# Mutations at a nanobody's interface with a UPF0235 protein

The starting design was a 120-residue nanobody modelled against UPF0235 protein UZ18_ATM001000676 from Armatimonadota. It lay across several target strands, a short loop and a neighbouring helical surface.

Target sequence: MKCEFDVKVVPKSSANKMEATEAGIKVWVTAPPVDGQANRAVVRLVADRLGVAPSRVEIVRGHVWKTKTLAVEGLSLEQAISALQGSSEREKGK

Starting nanobody: QVQLVESGGALVQPGGSLRLSCAASGRTSSIRAYRWYRQAPGKEREWVAYINIRHGLTLYEDSVKGRFTISRDDARNTVYLQMNSLKPEDTAVYYCAALDEYRNSDIDYWGQGTQVTVSS

Numbering is sequential along each chain and follows no antibody scheme. The nanobody's CDR2 covered a hydrophobic patch formed by target Phe5, Ile25, Leu77 and Ile81, while its framework aromatics met target Glu22 and its CDR3 approached target Lys8. All structures and binding effects here were computed, and only experiments could confirm them.

## L59S

Binder Leu59, in CDR2, rested against target Ala20, Gly24 and Gln85. Replacing it with serine was predicted to weaken binding. No reliable pose emerged, but a small polar side chain probably left this surface poorly covered.

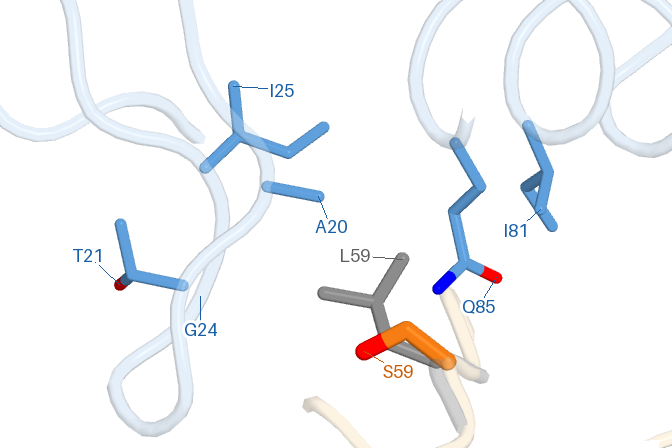
L59S overlaid on the earlier pose, with the old side chain gray, the new one orange and target residues, including Ala20, Gly24 and Gln85, blue. Each close-up shows one of several predicted models, with close polar atoms joined by dashes; the text follows the consensus of the predictions, so the two can differ.

## H55D, E101I and N104R

Binder His55 touched target Glu4 and Phe5 and hydrogen-bonded to Asp6. Binder Glu101 paired with target Lys8 and hydrogen-bonded to Thr67, while binder Asn104 met target Lys66.

Together, the mutations were predicted to weaken binding, and the variant could not be placed with confidence. An aspartate beside two target acids and a lost salt bridge were both plausible costs.

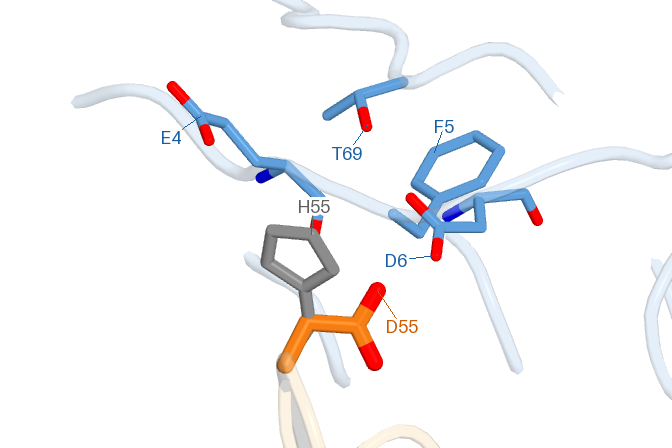
H55D overlaid on the earlier pose near target Glu4, Phe5 and Asp6.

## G56H, L59W and E101H

Binder Gly56 only grazed target Leu77, Leu59 covered the surface around target Ala20, and Glu101 engaged target Lys8 and Thr67. Predicted binding weakened with these three replaced, and the geometry was uncertain. Crowding in CDR2 or the loss of an acid could have contributed.

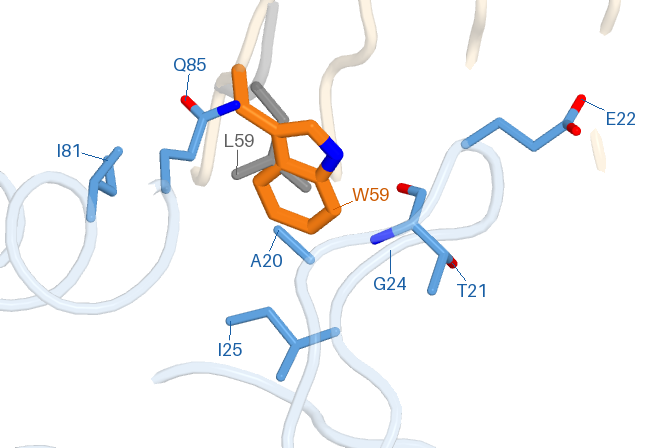
L59W superimposed on the earlier pose among target Ala20, Gly24, Ile25 and Gln85.

## Y50R and H55R

Binder Tyr50 lay on target Ala23 and Gly24, and His55 sat along the target strand from Glu4 to Asp6. Arginine at both sites was predicted to weaken binding. There was no dependable pose, though flexible, charged chains may have been poor substitutes for flat rings.

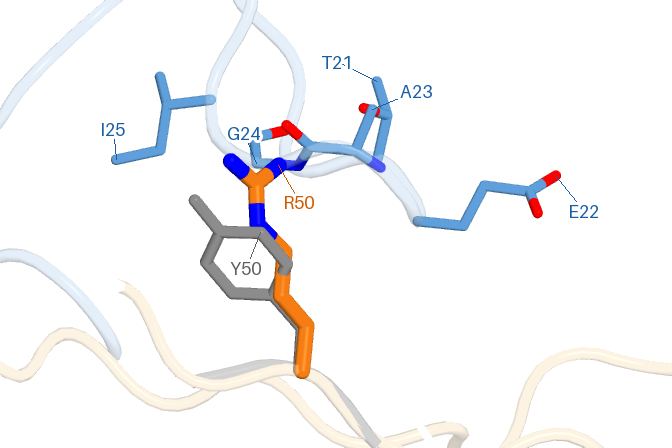
Y50R overlaid on the earlier pose beside target Glu22, Ala23 and Gly24.

## R35H, R54Q and L57M

Binder Arg35 brushed target Glu22 and Ala23, and Leu57 occupied the hydrophobic patch. Binder Arg54 formed a salt bridge with target Asp6 and a hydrogen bond to Thr69, but sat close to the positive charge of target Arg61.

The combination was expected to bind more weakly than the starting design. Without a trustworthy structure, no single mutation could be blamed.

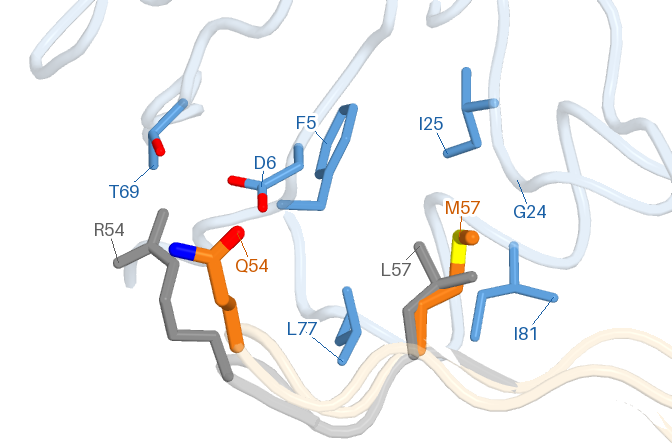
L57M and R54Q superimposed on the earlier pose near target Phe5, Asp6, Ile25 and Ile81.

## N104L

In CDR3, binder Asn104 leaned against target Lys66. Leucine here was predicted to weaken binding, and its contacts remained unresolved. A larger hydrophobic group may have suited this charged neighbourhood poorly.

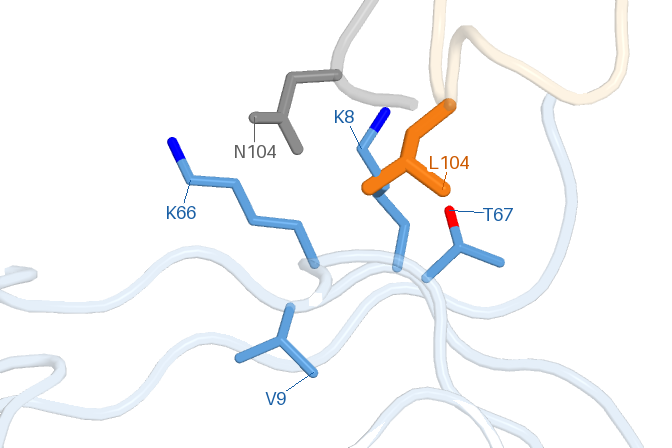
N104L overlaid on the earlier pose near target Lys8, Lys66 and Thr67.

## L59Q

This variant put glutamine in place of binder Leu59, against target Ala20, Gly24 and Gln85. Modelled binding weakened, with no convincing pose. Since glutamine is much nearer leucine's size than serine is, the two results suggested that hydrophobic character mattered here.

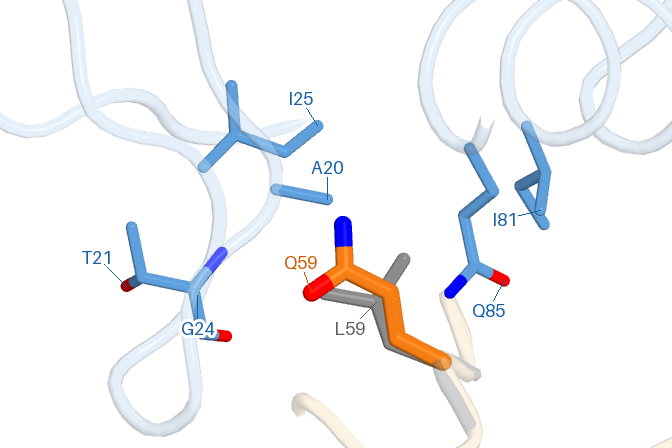
L59Q superimposed on the earlier pose beside target Ala20, Gly24 and Gln85.

## N52R, R54G and T58V

Binder Asn52 had only marginal contact with target Asp6, as did Thr58 with target Ile81 and Gln85. Binder Arg54 bonded to target Asp6 and Thr69.

These mutations were predicted to weaken binding, so the starting nanobody remained the best design so far. The pose was too uncertain for contacts to explain the result.

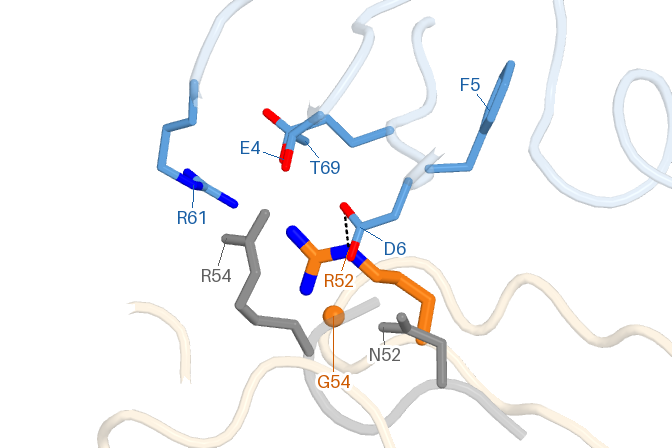
N52R and R54G near target Asp6, Arg61 and Thr69.

## L99E

Binder Leu99, in CDR3, rested on target Ala23. Glutamate was predicted to strengthen binding, and this variant became the best design so far.

Glu99 formed a salt bridge with target Lys8, and binder Arg32 gained another with target Asp6. These pairings probably outweighed the costs: binder Arg35 came near the like charge of target Lys8, and some packing against target Phe5, Glu22 and Gln85 was lost.

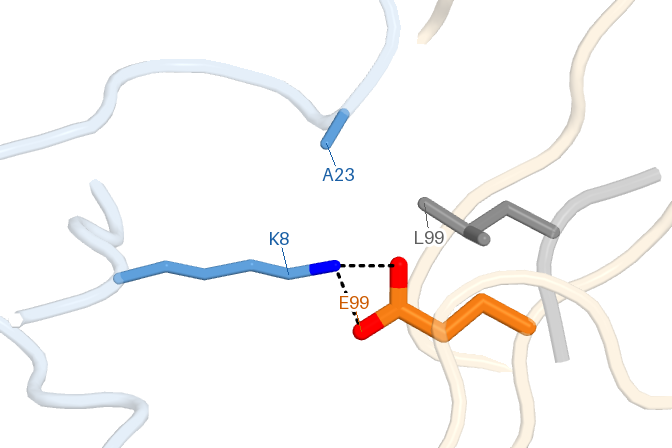
L99E beside target Lys8 and Ala23.

## D106Q

With L99E carried forward, binder Asp106 also held a salt bridge to target Lys8. Changing it to glutamine was predicted to weaken binding sharply and left no reliable pose. An amide can hydrogen-bond but cannot balance lysine's charge, and Glu99 apparently did not make this acid redundant.

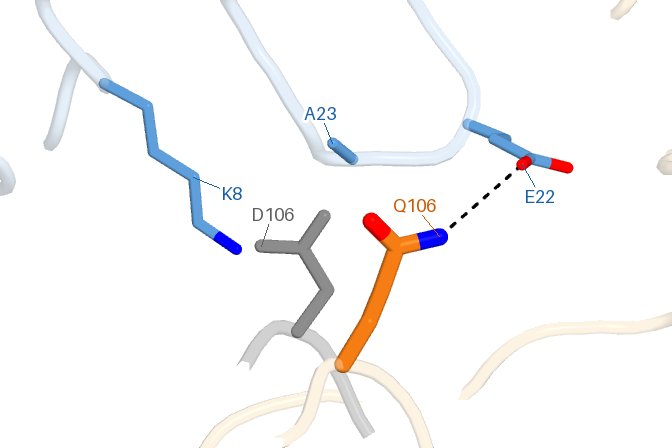
D106Q near target Lys8, Glu22 and Ala23.

## H55Y

Binder His55 now contacted target Glu4 and Phe5 and hydrogen-bonded to the Glu4 backbone. Tyrosine left predicted binding essentially unchanged and was not kept.

The larger ring touched target Glu4, Phe5, Asp6 and Thr69, and binder Tyr37 regained packing on target Glu22. However, the backbone hydrogen bond disappeared, as did binder Arg54's bonds to target Asp6 and Thr69. Gains and losses may have cancelled.

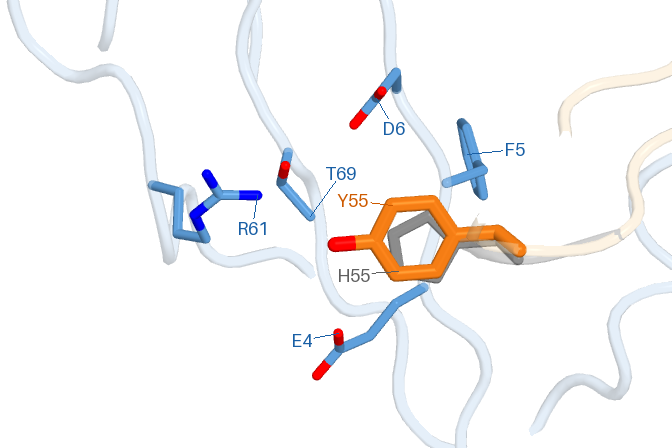
H55Y alongside target Glu4, Phe5, Asp6 and Thr69.

## Y50F, R54E and D106E

Binder Tyr50 covered target Ala23 and Gly24, Arg54 engaged target Asp6 and Thr69, and Asp106 paired with target Lys8. Weaker binding was predicted for the triple mutant, whose placement was unclear. Possible causes included the missing hydroxyl, a new acid near target Asp6 and the altered reach toward Lys8.

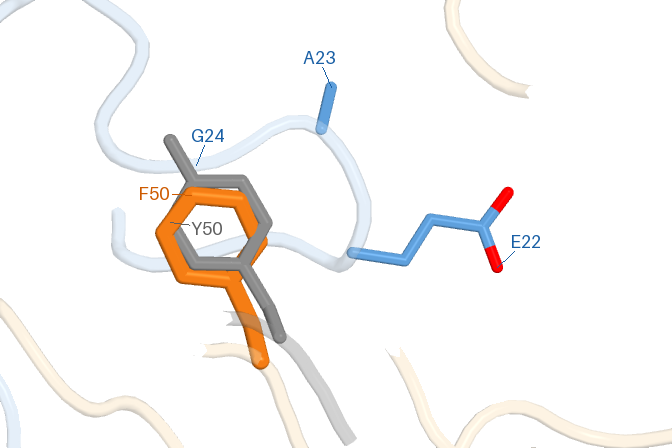
Y50F beside target Glu22, Ala23 and Gly24.

## H55N

Asparagine replaced binder His55, which lay against target Glu4 and Phe5 and bonded to the strand's backbone. The mutation was predicted to weaken binding greatly. No firm pose was available, but the contrast with tyrosine suggested that this site favored an aromatic ring over a small hydrogen-bonding group.

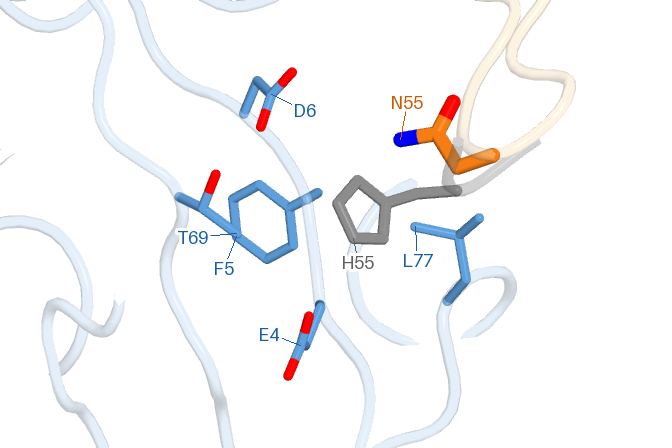
H55N near target Glu4, Phe5 and Asp6.

## Y50E

The ring of binder Tyr50 lay over target Ala23 and Gly24. With glutamate there, predicted binding was far weaker and the complex poorly defined. Such small target residues leave a surface that a ring can cover well, whereas glutamate probably gave up that packing and brought negative charge near target Glu22.

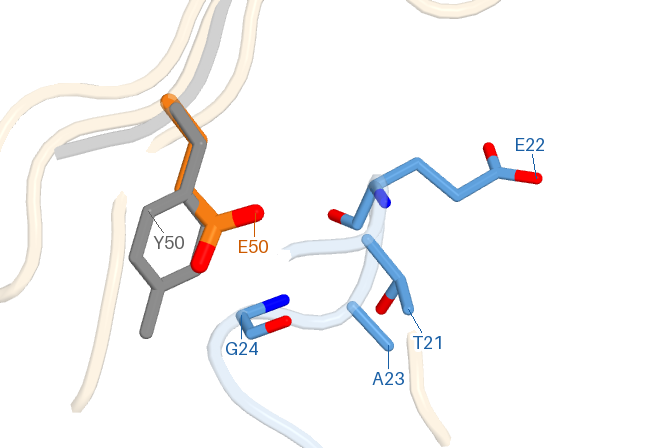
Y50E overlaid on the earlier pose beside target Glu22, Ala23 and Gly24.

## R54Q, L57D and N104G

Binder Arg54 still bonded to target Asp6 and Thr69 while sitting near Arg61. Binder Leu57 touched target Ile25 and Ile81, and Asn104 only skimmed target Lys66. The three mutations were predicted to strengthen binding greatly, and all were carried forward.

Gln54 made only light contact with target Asp6 and Arg61, Asp57 met target Leu77 and Ile81, and Gly104 hardly touched target Lys66. Binder Leu59 gained packing on target Ile81 and Gln85, and Tyr60 formed a backbone hydrogen bond with target Gln85. Meanwhile, binder Tyr37 lost its hydrogen bond to target Glu22, and Tyr50 its packing on target Ala23.

Relief of the repulsion between arginines may have helped, as may a more flexible CDR3. Neither effect was isolated, and R54Q had also appeared in an earlier variant with weaker predicted binding.

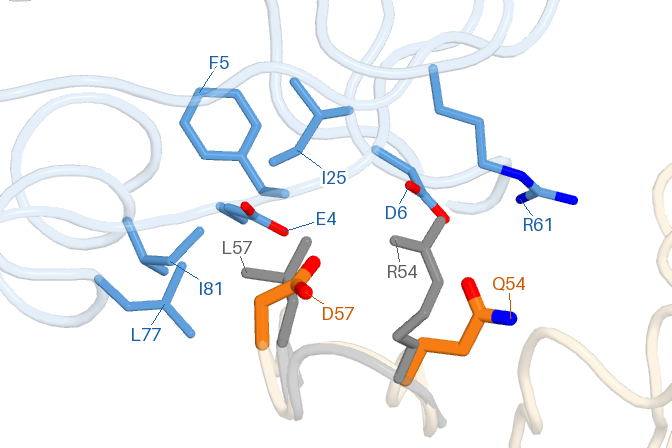
L57D and R54Q among target Asp6, Arg61, Leu77 and Ile81.

## N52Q and D57L

Binder Asn52 by now hydrogen-bonded to target Asp6, and Asp57 lay against target Leu77 and Ile81. Lengthening the amide and restoring leucine was predicted to strengthen binding further, giving a new best design so far.

Gln52 packed against target Asp6 and hydrogen-bonded to its backbone, while Leu57 reached target Phe5, Ile25, Leu77 and Ile81. Binder Tyr37 and Tyr50 recovered contacts with the target loop, although Trp47 lost packing on target Thr21 and Leu59 on target Ile81. Leucine probably suited the hydrophobic patch better than aspartate, but its contribution could not be separated from glutamine's.

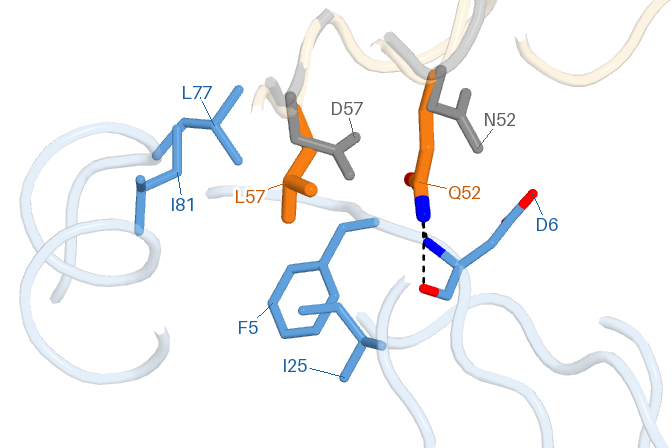
D57L and N52Q among target Phe5, Asp6, Ile25, Leu77 and Ile81.

## R35Y, Y50F and T58Q

Binder Arg35, though near target Lys8, now hydrogen-bonded to the backbone of target Glu22 and Ala23 and rested on Ala23. Binder Tyr50 covered the same loop, and Thr58 just reached target Ile81 and Gln85.

This set was predicted to weaken binding substantially and was not kept. The pose was unreliable, so the loss of arginine's hydrogen bonds was only one possible explanation.

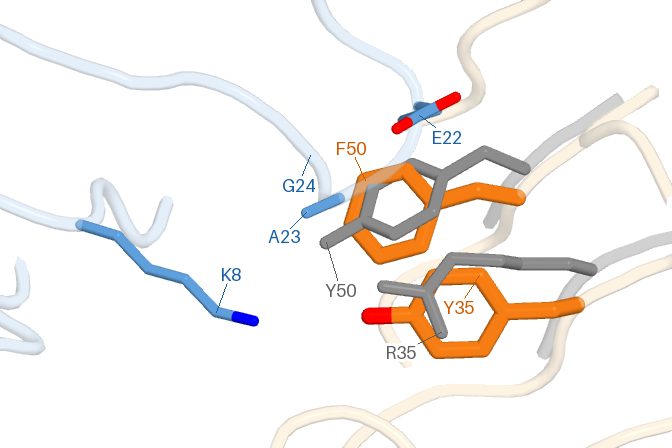
R35Y and Y50F near target Lys8, Glu22, Ala23 and Gly24.

## The resulting design

The best design overall came from the N52Q and D57L variant. It differed from the start by N52Q, R54Q, L99E and N104G, and was predicted to bind far more strongly, with a confidently modelled interface.

Final sequence: QVQLVESGGALVQPGGSLRLSCAASGRTSSIRAYRWYRQAPGKEREWVAYIQIQHGLTLYEDSVKGRFTISRDDARNTVYLQMNSLKPEDTAVYYCAAEDEYRGSDIDYWGQGTQVTVSS

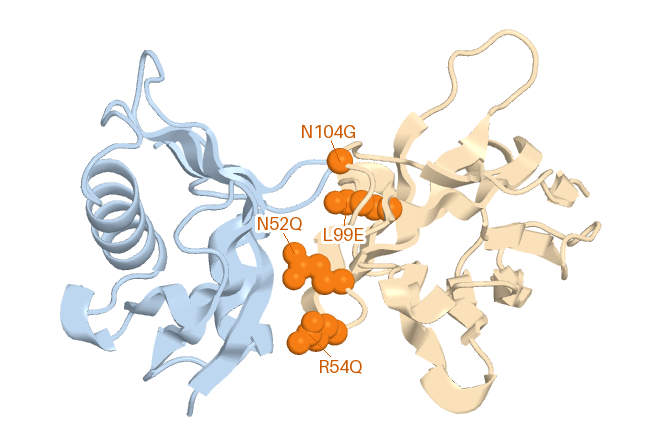
The whole final complex, with the target pale blue, the binder pale orange and side chains that differ from the start as orange spheres.

## What the predictions favored

The predictions favored acids at binder positions 99 and 106, both facing target Lys8. They also favored aromatic rings at position 50, over target Ala23 and Gly24, and at position 55, where histidine or tyrosine lay along target Glu4 and Phe5. Leucine suited position 59, against target Ala20, Gly24 and Gln85. Single mutations supported each of these preferences.

Evidence for binder Leu57 on the hydrophobic patch, Gln52 at target Asp6, neutral Gln54 near target Arg61 and glycine at position 104 came only from combinations. In the final model, binder Arg35, Tyr37 and Trp47 also held the target loop, while Arg32 paired with target Asp6 and Glu101 with target Arg61.

The binder changes to avoid, according to the predictions, were serine or glutamine at 59, glutamate at 50, asparagine at 55, leucine at 104 and a neutral amide in place of the acid at 106.